# Shaping a minibinder against a CMD domain protein

The target was a CMD domain protein of the Avi_7170 family, from Alcaligenaceae. Its binding site was mostly helical surface, bordered by loops, and offered a mix of hydrophobic and charged side chains. The binder was a 65-residue minibinder with three helices. Plausible as they may look, the structures and binding effects here are all predictions, with no measurement behind them.

Target sequence: MDSVNAPPGADLIDSVVGLTPGTALYATRHGREKVAKATQRSYELFFDAAAGQPAIEERLLVAYYACVLSQAPGLARHYRDALAQNNADAGLVGCVERNQPERMPSARLKALLAFTRKLIEKPVEGDQAAVHALQAAGVSTPDIVALAQLIAFLSYQIRLAAGLQAMKALESQP

Starting binder: MTEAEKLLLKQLVIVAYEAVPDEKQAIRFLIALAKYYKKKYGIDFDEKELKKQLKKLFKEEDEED

Modelled complex:
Amino acid sequence: MDSVNAPPGADLIDSVVGLTPGTALYATRHGREKVAKATQRSYELFFDAAAGQPAIEERLLVAYYACVLSQAPGLARHYRDALAQNNADAGLVGCVERNQPERMPSARLKALLAFTRKLIEKPVEGDQAAVHALQAAGVSTPDIVALAQLIAFLSYQIRLAAGLQAMKALESQP
Amino acid sequence: MTEAEKLLLKQLVIVAYEAVPDEKQAIRFLIALAKYYKKKYGIDFDEKELKKQLKKLFKEEDEED
């Protein structure tokens, strides 16, 4: 079962950052090969279209929003492309892209994006109000847990890509 | 540092430790990531504290044989 929009035989982080075999930075990252493989496997699991909840379109919208909020353009492009390949509603994608979660057509989508923003931008503040908003919008407790786990993974993914990209940029400076 | 910045610092240290196998290179990763957060979000992490916490994780790894 293929991950959504995964490049053939490729690691997503390598692809987004532009790490190629035979380069020093590629060797640095893949010196932690078990971690690199586990990271790719986690990505594949979180975006397995056959997995239950939340629905794949919702997971991809959350991922894209997390990347937009974090100013992570390589991963943002990846998730936007994944949304397009999954025939996501262009209006929903546009709302995420413009950081306009209040214009989402449903209370569920508004609550999902508000929760994403809360966890990405203010992770230490109490999230009780954001959880209550999800519950009020009819999001089940298992789905709230799944969403929190997804956002935690996305936060790790974004930071990993940012650090590798920053190291890559330093290698190209005189 | 605020409590939010302390949590983020710990999360950055963990990412660096997991991403890079060599302590020297992991420190370079962590400092580069901290500079990224300064540029994008205006957050100044204490580099001494970052290095201290990262070195602690590598010390614990060495003890796991």

Each variant carried one swap and was compared with the reference, meaning the best design up to that point.

## The start of helix 1 and the face of helix 2

With aspartate in place of the binder's Ala4, the first variant ranked higher. Alanine had simply rested against the target's Val124. Aspartate kept that contact and added a hydrogen bond to the valine's backbone. A short carboxylate suits an exposed loop backbone, and the bond probably outweighed any repulsion from the target's nearby Glu125. This variant became the reference.

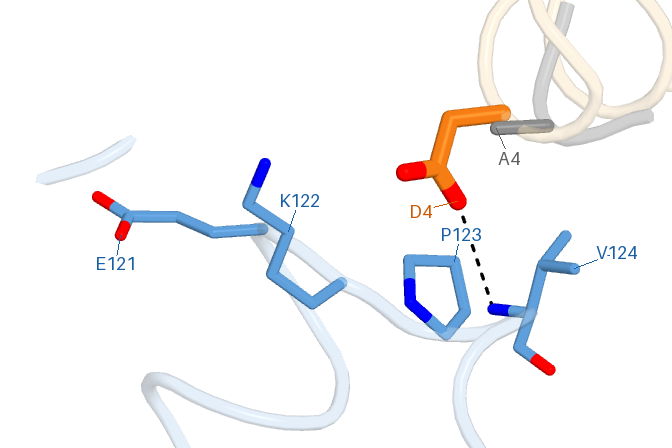
Aspartate in place of binder Ala4 near target residues Glu121 to Val124, with the old side chain gray, the new one orange and the target's residues blue. Here and below, any dashes link polar atoms that lie close in one sampled model; the text goes by what most predictions agree on, which may be fewer bonds.

Histidine in place of Leu33, in binder helix 2, was predicted to weaken binding greatly. Leucine had lain against the target's Ala162 and Gly163. Histidine reached both and also hydrogen-bonded to the backbone of target Arg159. Meanwhile, binder Leu8 replaced Leu12 against that arginine, and binder Phe29 lost target Leu160. A polar ring probably fitted this close, nonpolar patch too poorly for a hydrogen bond to compensate.

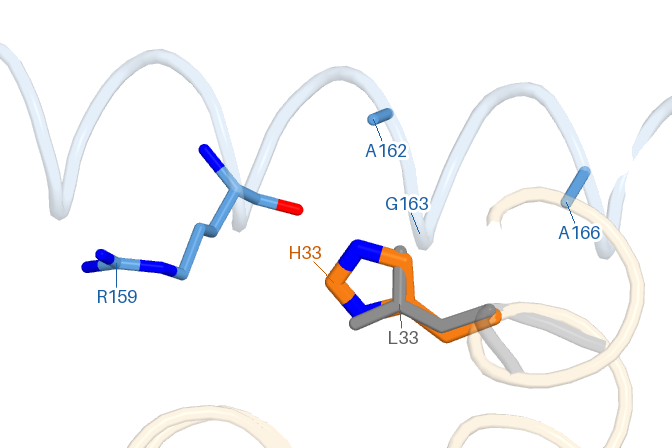
Histidine in place of binder Leu33, with target Arg159, Ala162, Gly163 and Ala166.

Tryptophan in place of the binder's Tyr41 left predicted affinity about the same. Tyrosine had touched the target's Ser70 and Gln71 and hydrogen-bonded to the Ser70 backbone. The larger ring kept only the contact with Ser70, suggesting that the hydrogen bond was dispensable. Tyrosine stayed for the time being.

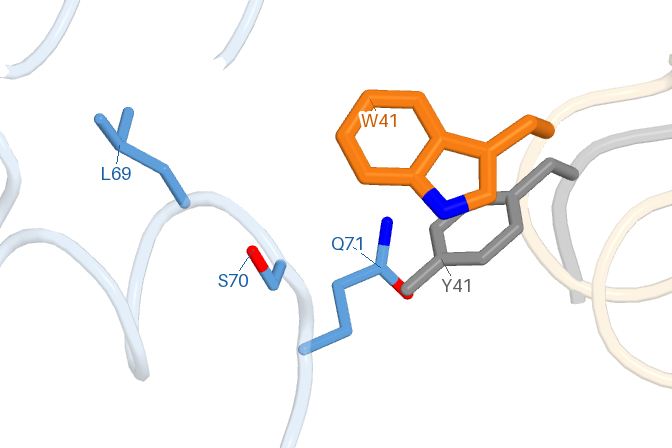
Tryptophan in place of binder Tyr41, beside target Leu69, Ser70 and Gln71.

## Side chains along helices 2 and 3

A variant with leucine in place of Phe58, in binder helix 3, ranked lower. Phenylalanine had only grazed the target's Arg32, and leucine made no consistent contact with the target. So small a change hardly explains the result, though the ring may have helped support the binder's own fold.

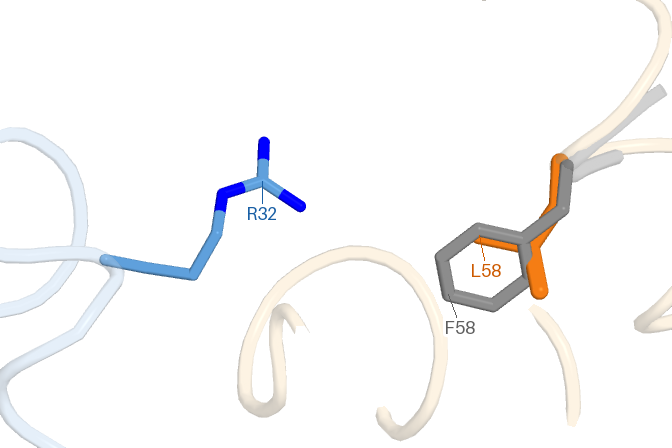
Leucine in place of binder Phe58, with target Arg32.

Glycine in place of the binder's Phe29 gave a far lower predicted affinity. The ring had covered a hydrophobic patch formed by the target's Leu160, Gly163, Leu164 and Met167. Without it, the binder could not be placed on the target with any certainty. Glycine offers nothing to fill that space and also tends to destabilize helices, so both effects may have contributed.

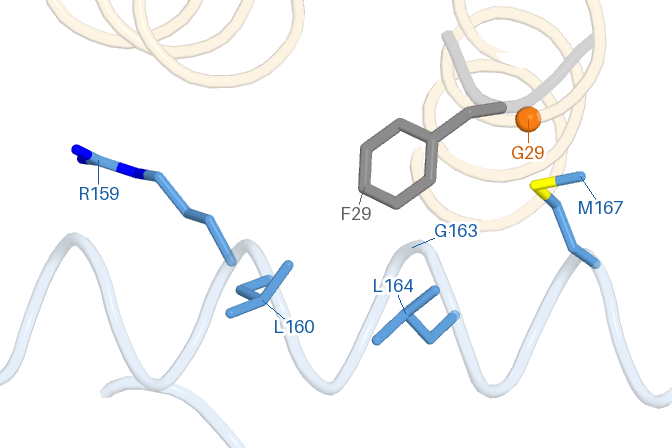
Glycine in place of binder Phe29, laid onto the earlier design's pose, with target Arg159, Leu160, Gly163, Leu164 and Met167.

Phenylalanine in place of the binder's Tyr41 was predicted to strengthen binding. Removing the hydroxyl cost the hydrogen bond to the target's Ser70 backbone, but the ring still lay against Ser70 and Gln71. Elsewhere, binder Ala32 lost touch with target Ala166. The hydroxyl may not have repaid the cost of shedding its water, and phenylalanine, unlike tryptophan, dropped it while keeping the Gln71 contact. The reference now carried Asp4 and Phe41.

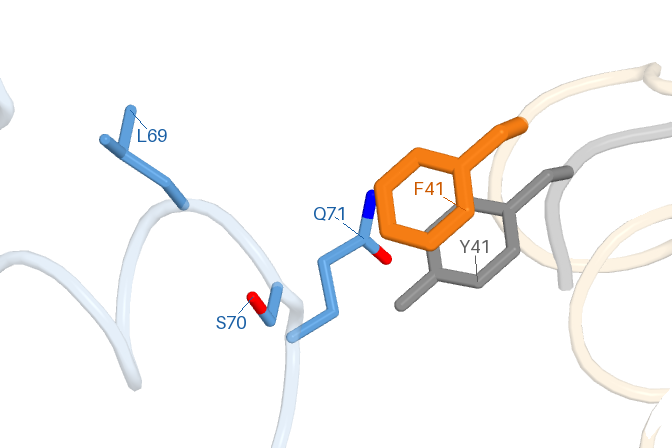
Phenylalanine in place of binder Tyr41, beside target Leu69, Ser70 and Gln71.

Phenylalanine in place of the binder's Gln25 ranked lower. Glutamine had brushed the target's Thr28 and Met167, whereas the ring settled against Thr28, and binder Val20 gained a backbone hydrogen bond to target Arg32. These apparent gains do not account for the outcome.

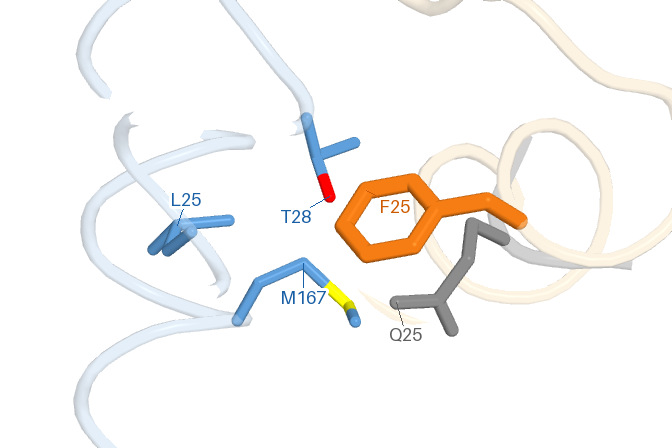
Phenylalanine in place of binder Gln25, with target Leu25, Thr28 and Met167.

## The binder's loop and the helices on either side

Aspartate in place of Pro21, in the binder's loop, made little difference to the ranking. Proline had touched the target's Thr28, Gly31 and Arg32, and aspartate kept the latter two. Binder Glu18 traded its hydrogen bond to target Tyr156 for a backbone bond to Arg32. The binder's Gln25 and Ala32 gained contact with target Thr28 and Ala166, respectively, while its Val15 lost target Leu160. Gains and losses seemed to cancel, and proline stayed.

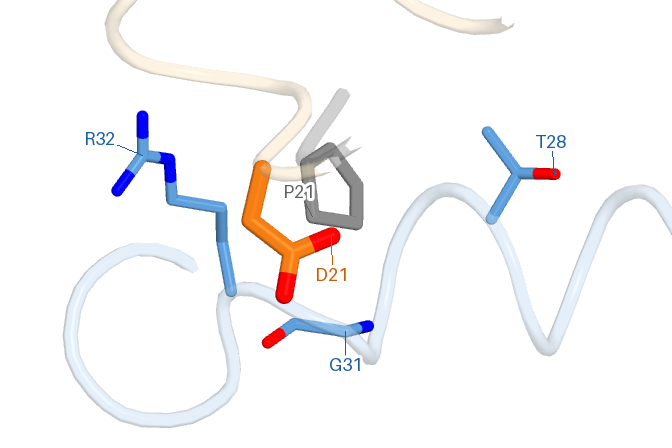
Aspartate in place of binder Pro21, with target Thr28, Gly31 and Arg32.

Predicted affinity was also essentially unchanged with aspartate in place of the binder's Glu3. Both acids leaned on the target's Val124, so side-chain length apparently mattered little at this edge. Glutamate was retained.

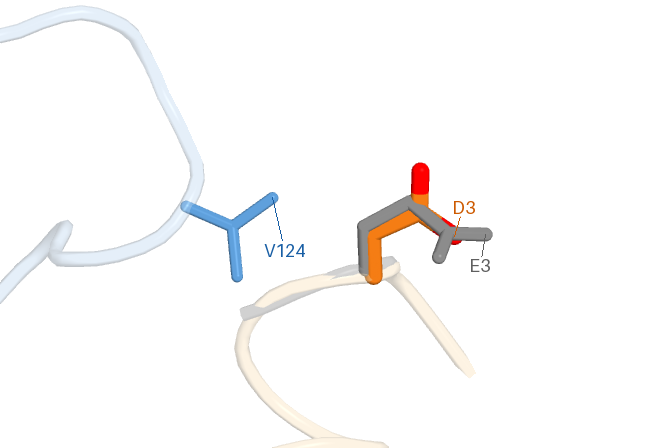
Aspartate in place of binder Glu3, next to target Val124.

Asparagine in place of the binder's Phe29 ranked far lower. As with glycine, the ring's fit against target Leu160, Gly163, Leu164 and Met167 gave way to an uncertain binding arrangement. A small polar amide is a poor partner for leucine and methionine. Together, the two swaps suggested that this patch needed hydrophobic bulk, although asparagine also favors helices only weakly.

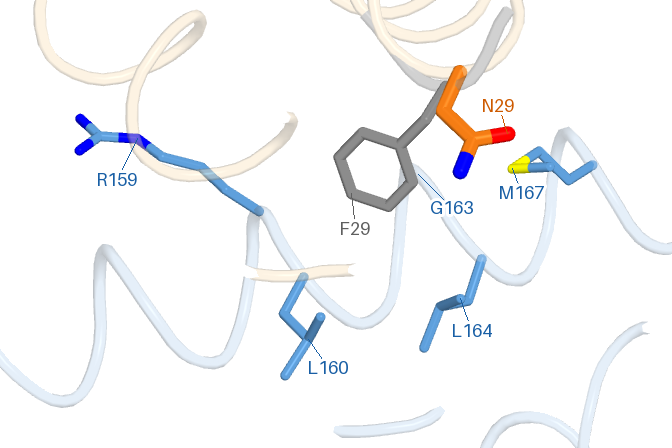
Asparagine in place of binder Phe29, laid onto the earlier design's pose, with target Arg159, Leu160, Gly163, Leu164 and Met167.

Methionine in place of the binder's Val20 raised predicted affinity. Valine had rested on the target's Thr28, whereas Met20 made a backbone hydrogen bond to target Arg32, as did binder Glu18. The binder's Gln25 now met target Thr28, and its Arg28 met target Met167. Hydrogen bonds were lost from binder Glu18, Tyr36 and Tyr37 to target Tyr156, the Ser70 backbone and Arg159, respectively.

The unbranched side chain may have let the loop settle more comfortably. The new backbone bond at position 20 is unlikely to be the whole explanation, since it also appeared in the lower-ranked Phe25 variant. Met20 joined Asp4 and Phe41 in the reference.

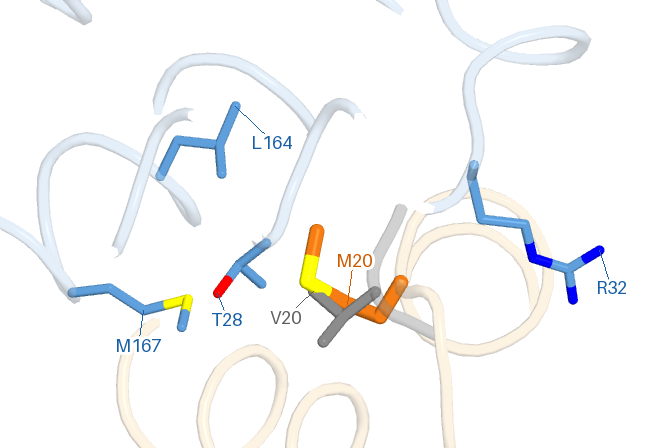
Methionine in place of binder Val20, with target Thr28, Arg32, Leu164 and Met167.

## Helix 1 along the target's Tyr156 and Arg159

Aspartate in place of the binder's Val15 ranked about level with the reference. Valine had nestled against the target's Tyr156, Arg159 and Leu160. Aspartate kept Tyr156 and formed a salt bridge with Arg159, but lost Leu160, and binder Gln11 gave up its hydrogen bond to the arginine. The charge pair apparently only replaced what it displaced, and valine stayed.

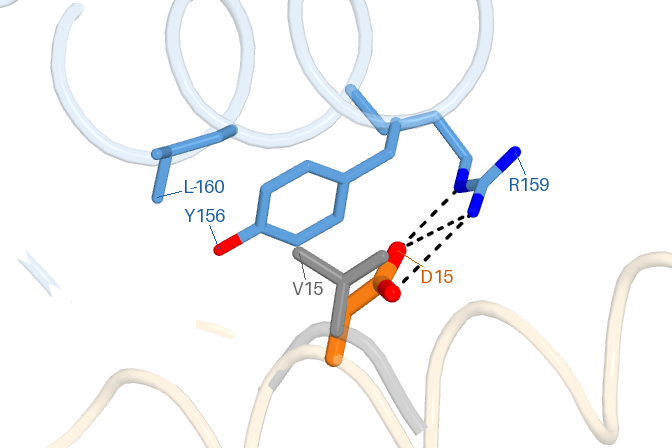
Aspartate in place of binder Val15, with target Tyr156, Arg159 and Leu160.

Isoleucine in place of the binder's Glu18 had no clear effect on predicted binding. The hydrogen bond to target Arg32 survived, as it ran through the binder's backbone and needed no carboxylate. Isoleucine added a hydrophobic contact with target Val35, evidently too little to matter, and was not adopted.

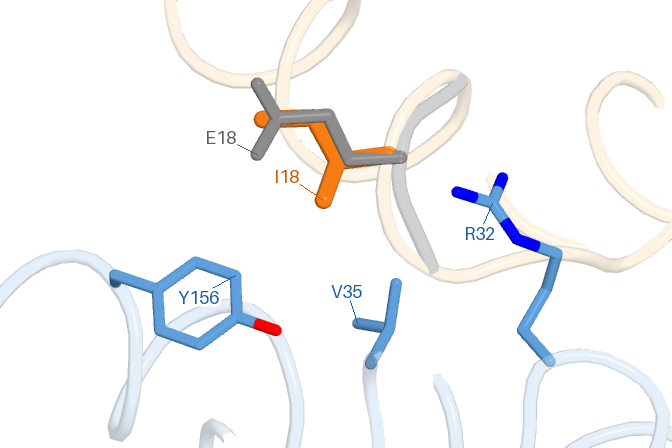
Isoleucine in place of binder Glu18, with target Arg32, Val35 and Tyr156.

With valine in place of the binder's Ala19, the ranking hardly moved. Alanine had skimmed the target's Arg29, Arg32, Val35, Tyr156 and Leu160. Valine sat more firmly on Tyr156 and Leu160, and binder Met20, Tyr36 and Lys40 picked up contacts with target Thr28, Ser70 and Gln71, respectively. However, binder Val15 lost target Arg159 and Leu160, so the extra bulk may merely have redistributed the packing. Alanine remained.

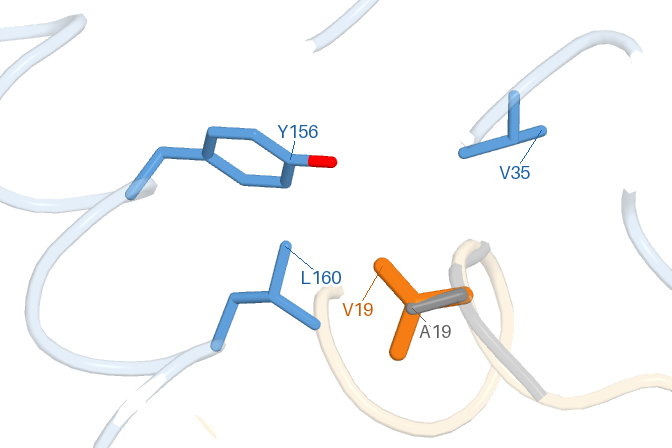
Valine in place of binder Ala19, with target Val35, Tyr156 and Leu160.

Asparagine in place of the binder's Gln11 produced much the same predicted affinity. Glutamine had lain along the target's Arg159 and hydrogen-bonded to it, while the shorter amide scarcely reached it. That bond seemed to contribute little, although glutamine stayed in the reference.

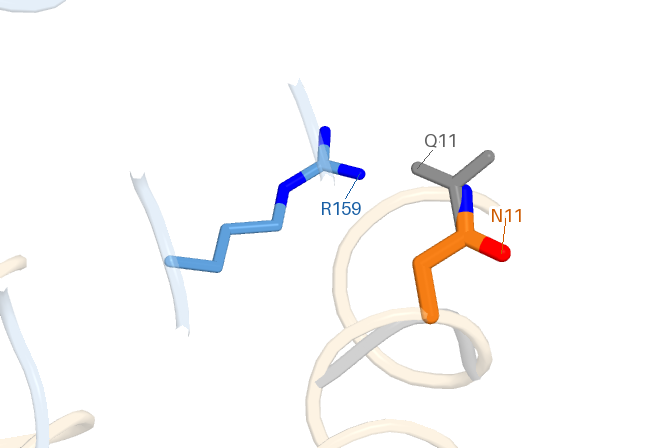
Asparagine in place of binder Gln11, near target Arg159.

## Around the target's Met167, Leu160 and Gln71

A variant with methionine in place of the binder's Arg28 ranked about the same. Arginine had stretched across the target's Met167 to form a salt bridge with Glu171. Methionine lost the bridge and only brushed Met167. Salt bridges open to water often add little, which may have been the case here. The swap was not kept.

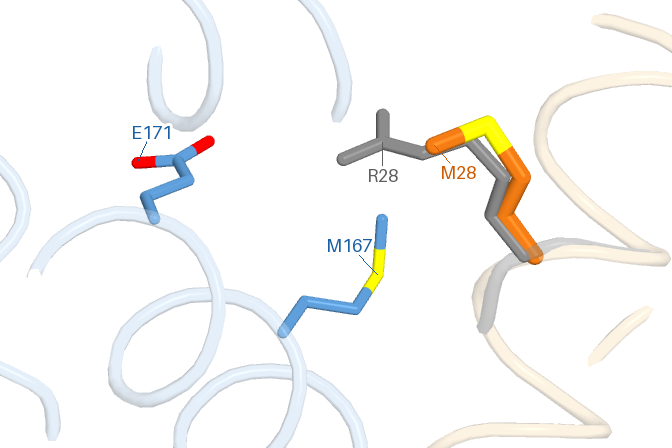
Methionine in place of binder Arg28, with target Met167 and Glu171.

Glycine in place of the binder's Ala19 left predicted binding roughly where it was. It kept alanine's faint contacts with target Arg29, Arg32, Tyr156 and Leu160, losing only Val35. With both a larger and a smaller residue tolerated, this position appeared to carry little of the interface, and alanine again stayed.

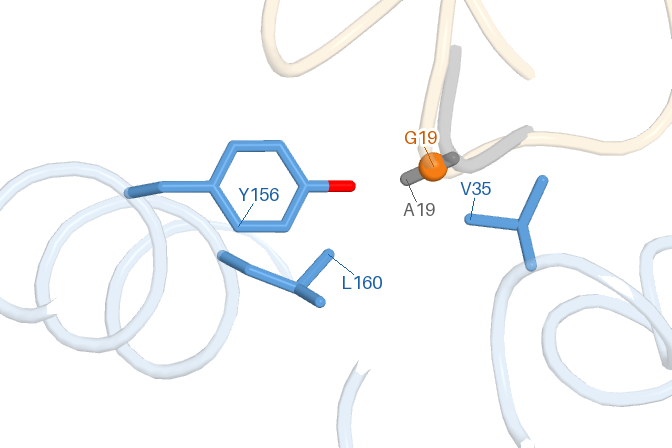
Glycine in place of binder Ala19, with target Val35, Tyr156 and Leu160.

Glycine in place of the binder's Lys40 brought no real change in rank. Lysine's side chain had rested on the target's Gln71, while glycine hydrogen-bonded to that residue through its own backbone. Binder Tyr36 also regained its bond to the target's Ser70 backbone. These bonds may have offset the lost packing, and lysine was kept.

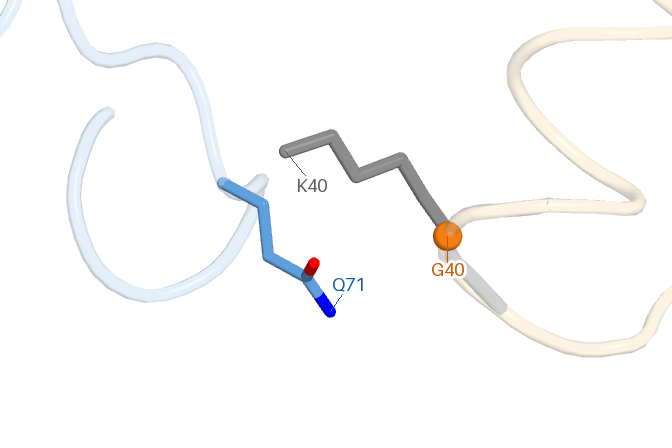
Glycine in place of binder Lys40, beside target Gln71.

## The whole interface

The best design combined aspartate in place of Ala4, methionine in place of Val20 and phenylalanine in place of Tyr41. It ranked far higher than the starting binder, and its interface was predicted with confidence.

Final binder: MTEDEKLLLKQLVIVAYEAMPDEKQAIRFLIALAKYYKKKFGIDFDEKELKKQLKKLFKEEDEED

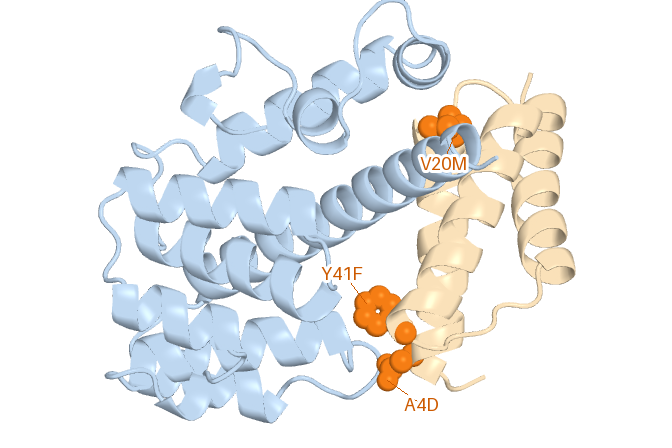
The whole final complex, with the target pale blue, the binder pale orange and the side chains that differ from the start as orange spheres.

## What this target wants from a binder

The predictions favor a hydrophobic center on binder helix 2. Phe29 covered the target's Leu160, Gly163, Leu164 and Met167, and Leu33 fitted against target Ala162 and Gly163. Small or polar residues at position 29 and histidine at position 33 caused the largest predicted losses and are the main swaps to avoid.

Around that center, the predictions favor aspartate at binder position 4, bonded to the target's Val124 backbone, and phenylalanine at position 41, against target Ser70 and Gln71. They prefer methionine to valine at position 20, where the binder's backbone met target Arg32. They also favor keeping the binder's Phe58 over leucine and its Gln25 over phenylalanine.

Binder positions 3, 11, 15, 18, 19, 21, 28 and 40 tolerated the swaps tried without a clear gain. An extra hydrogen bond or salt bridge was no guarantee of higher predicted affinity. The predictions favor adding polar contacts where they leave the surrounding packing intact.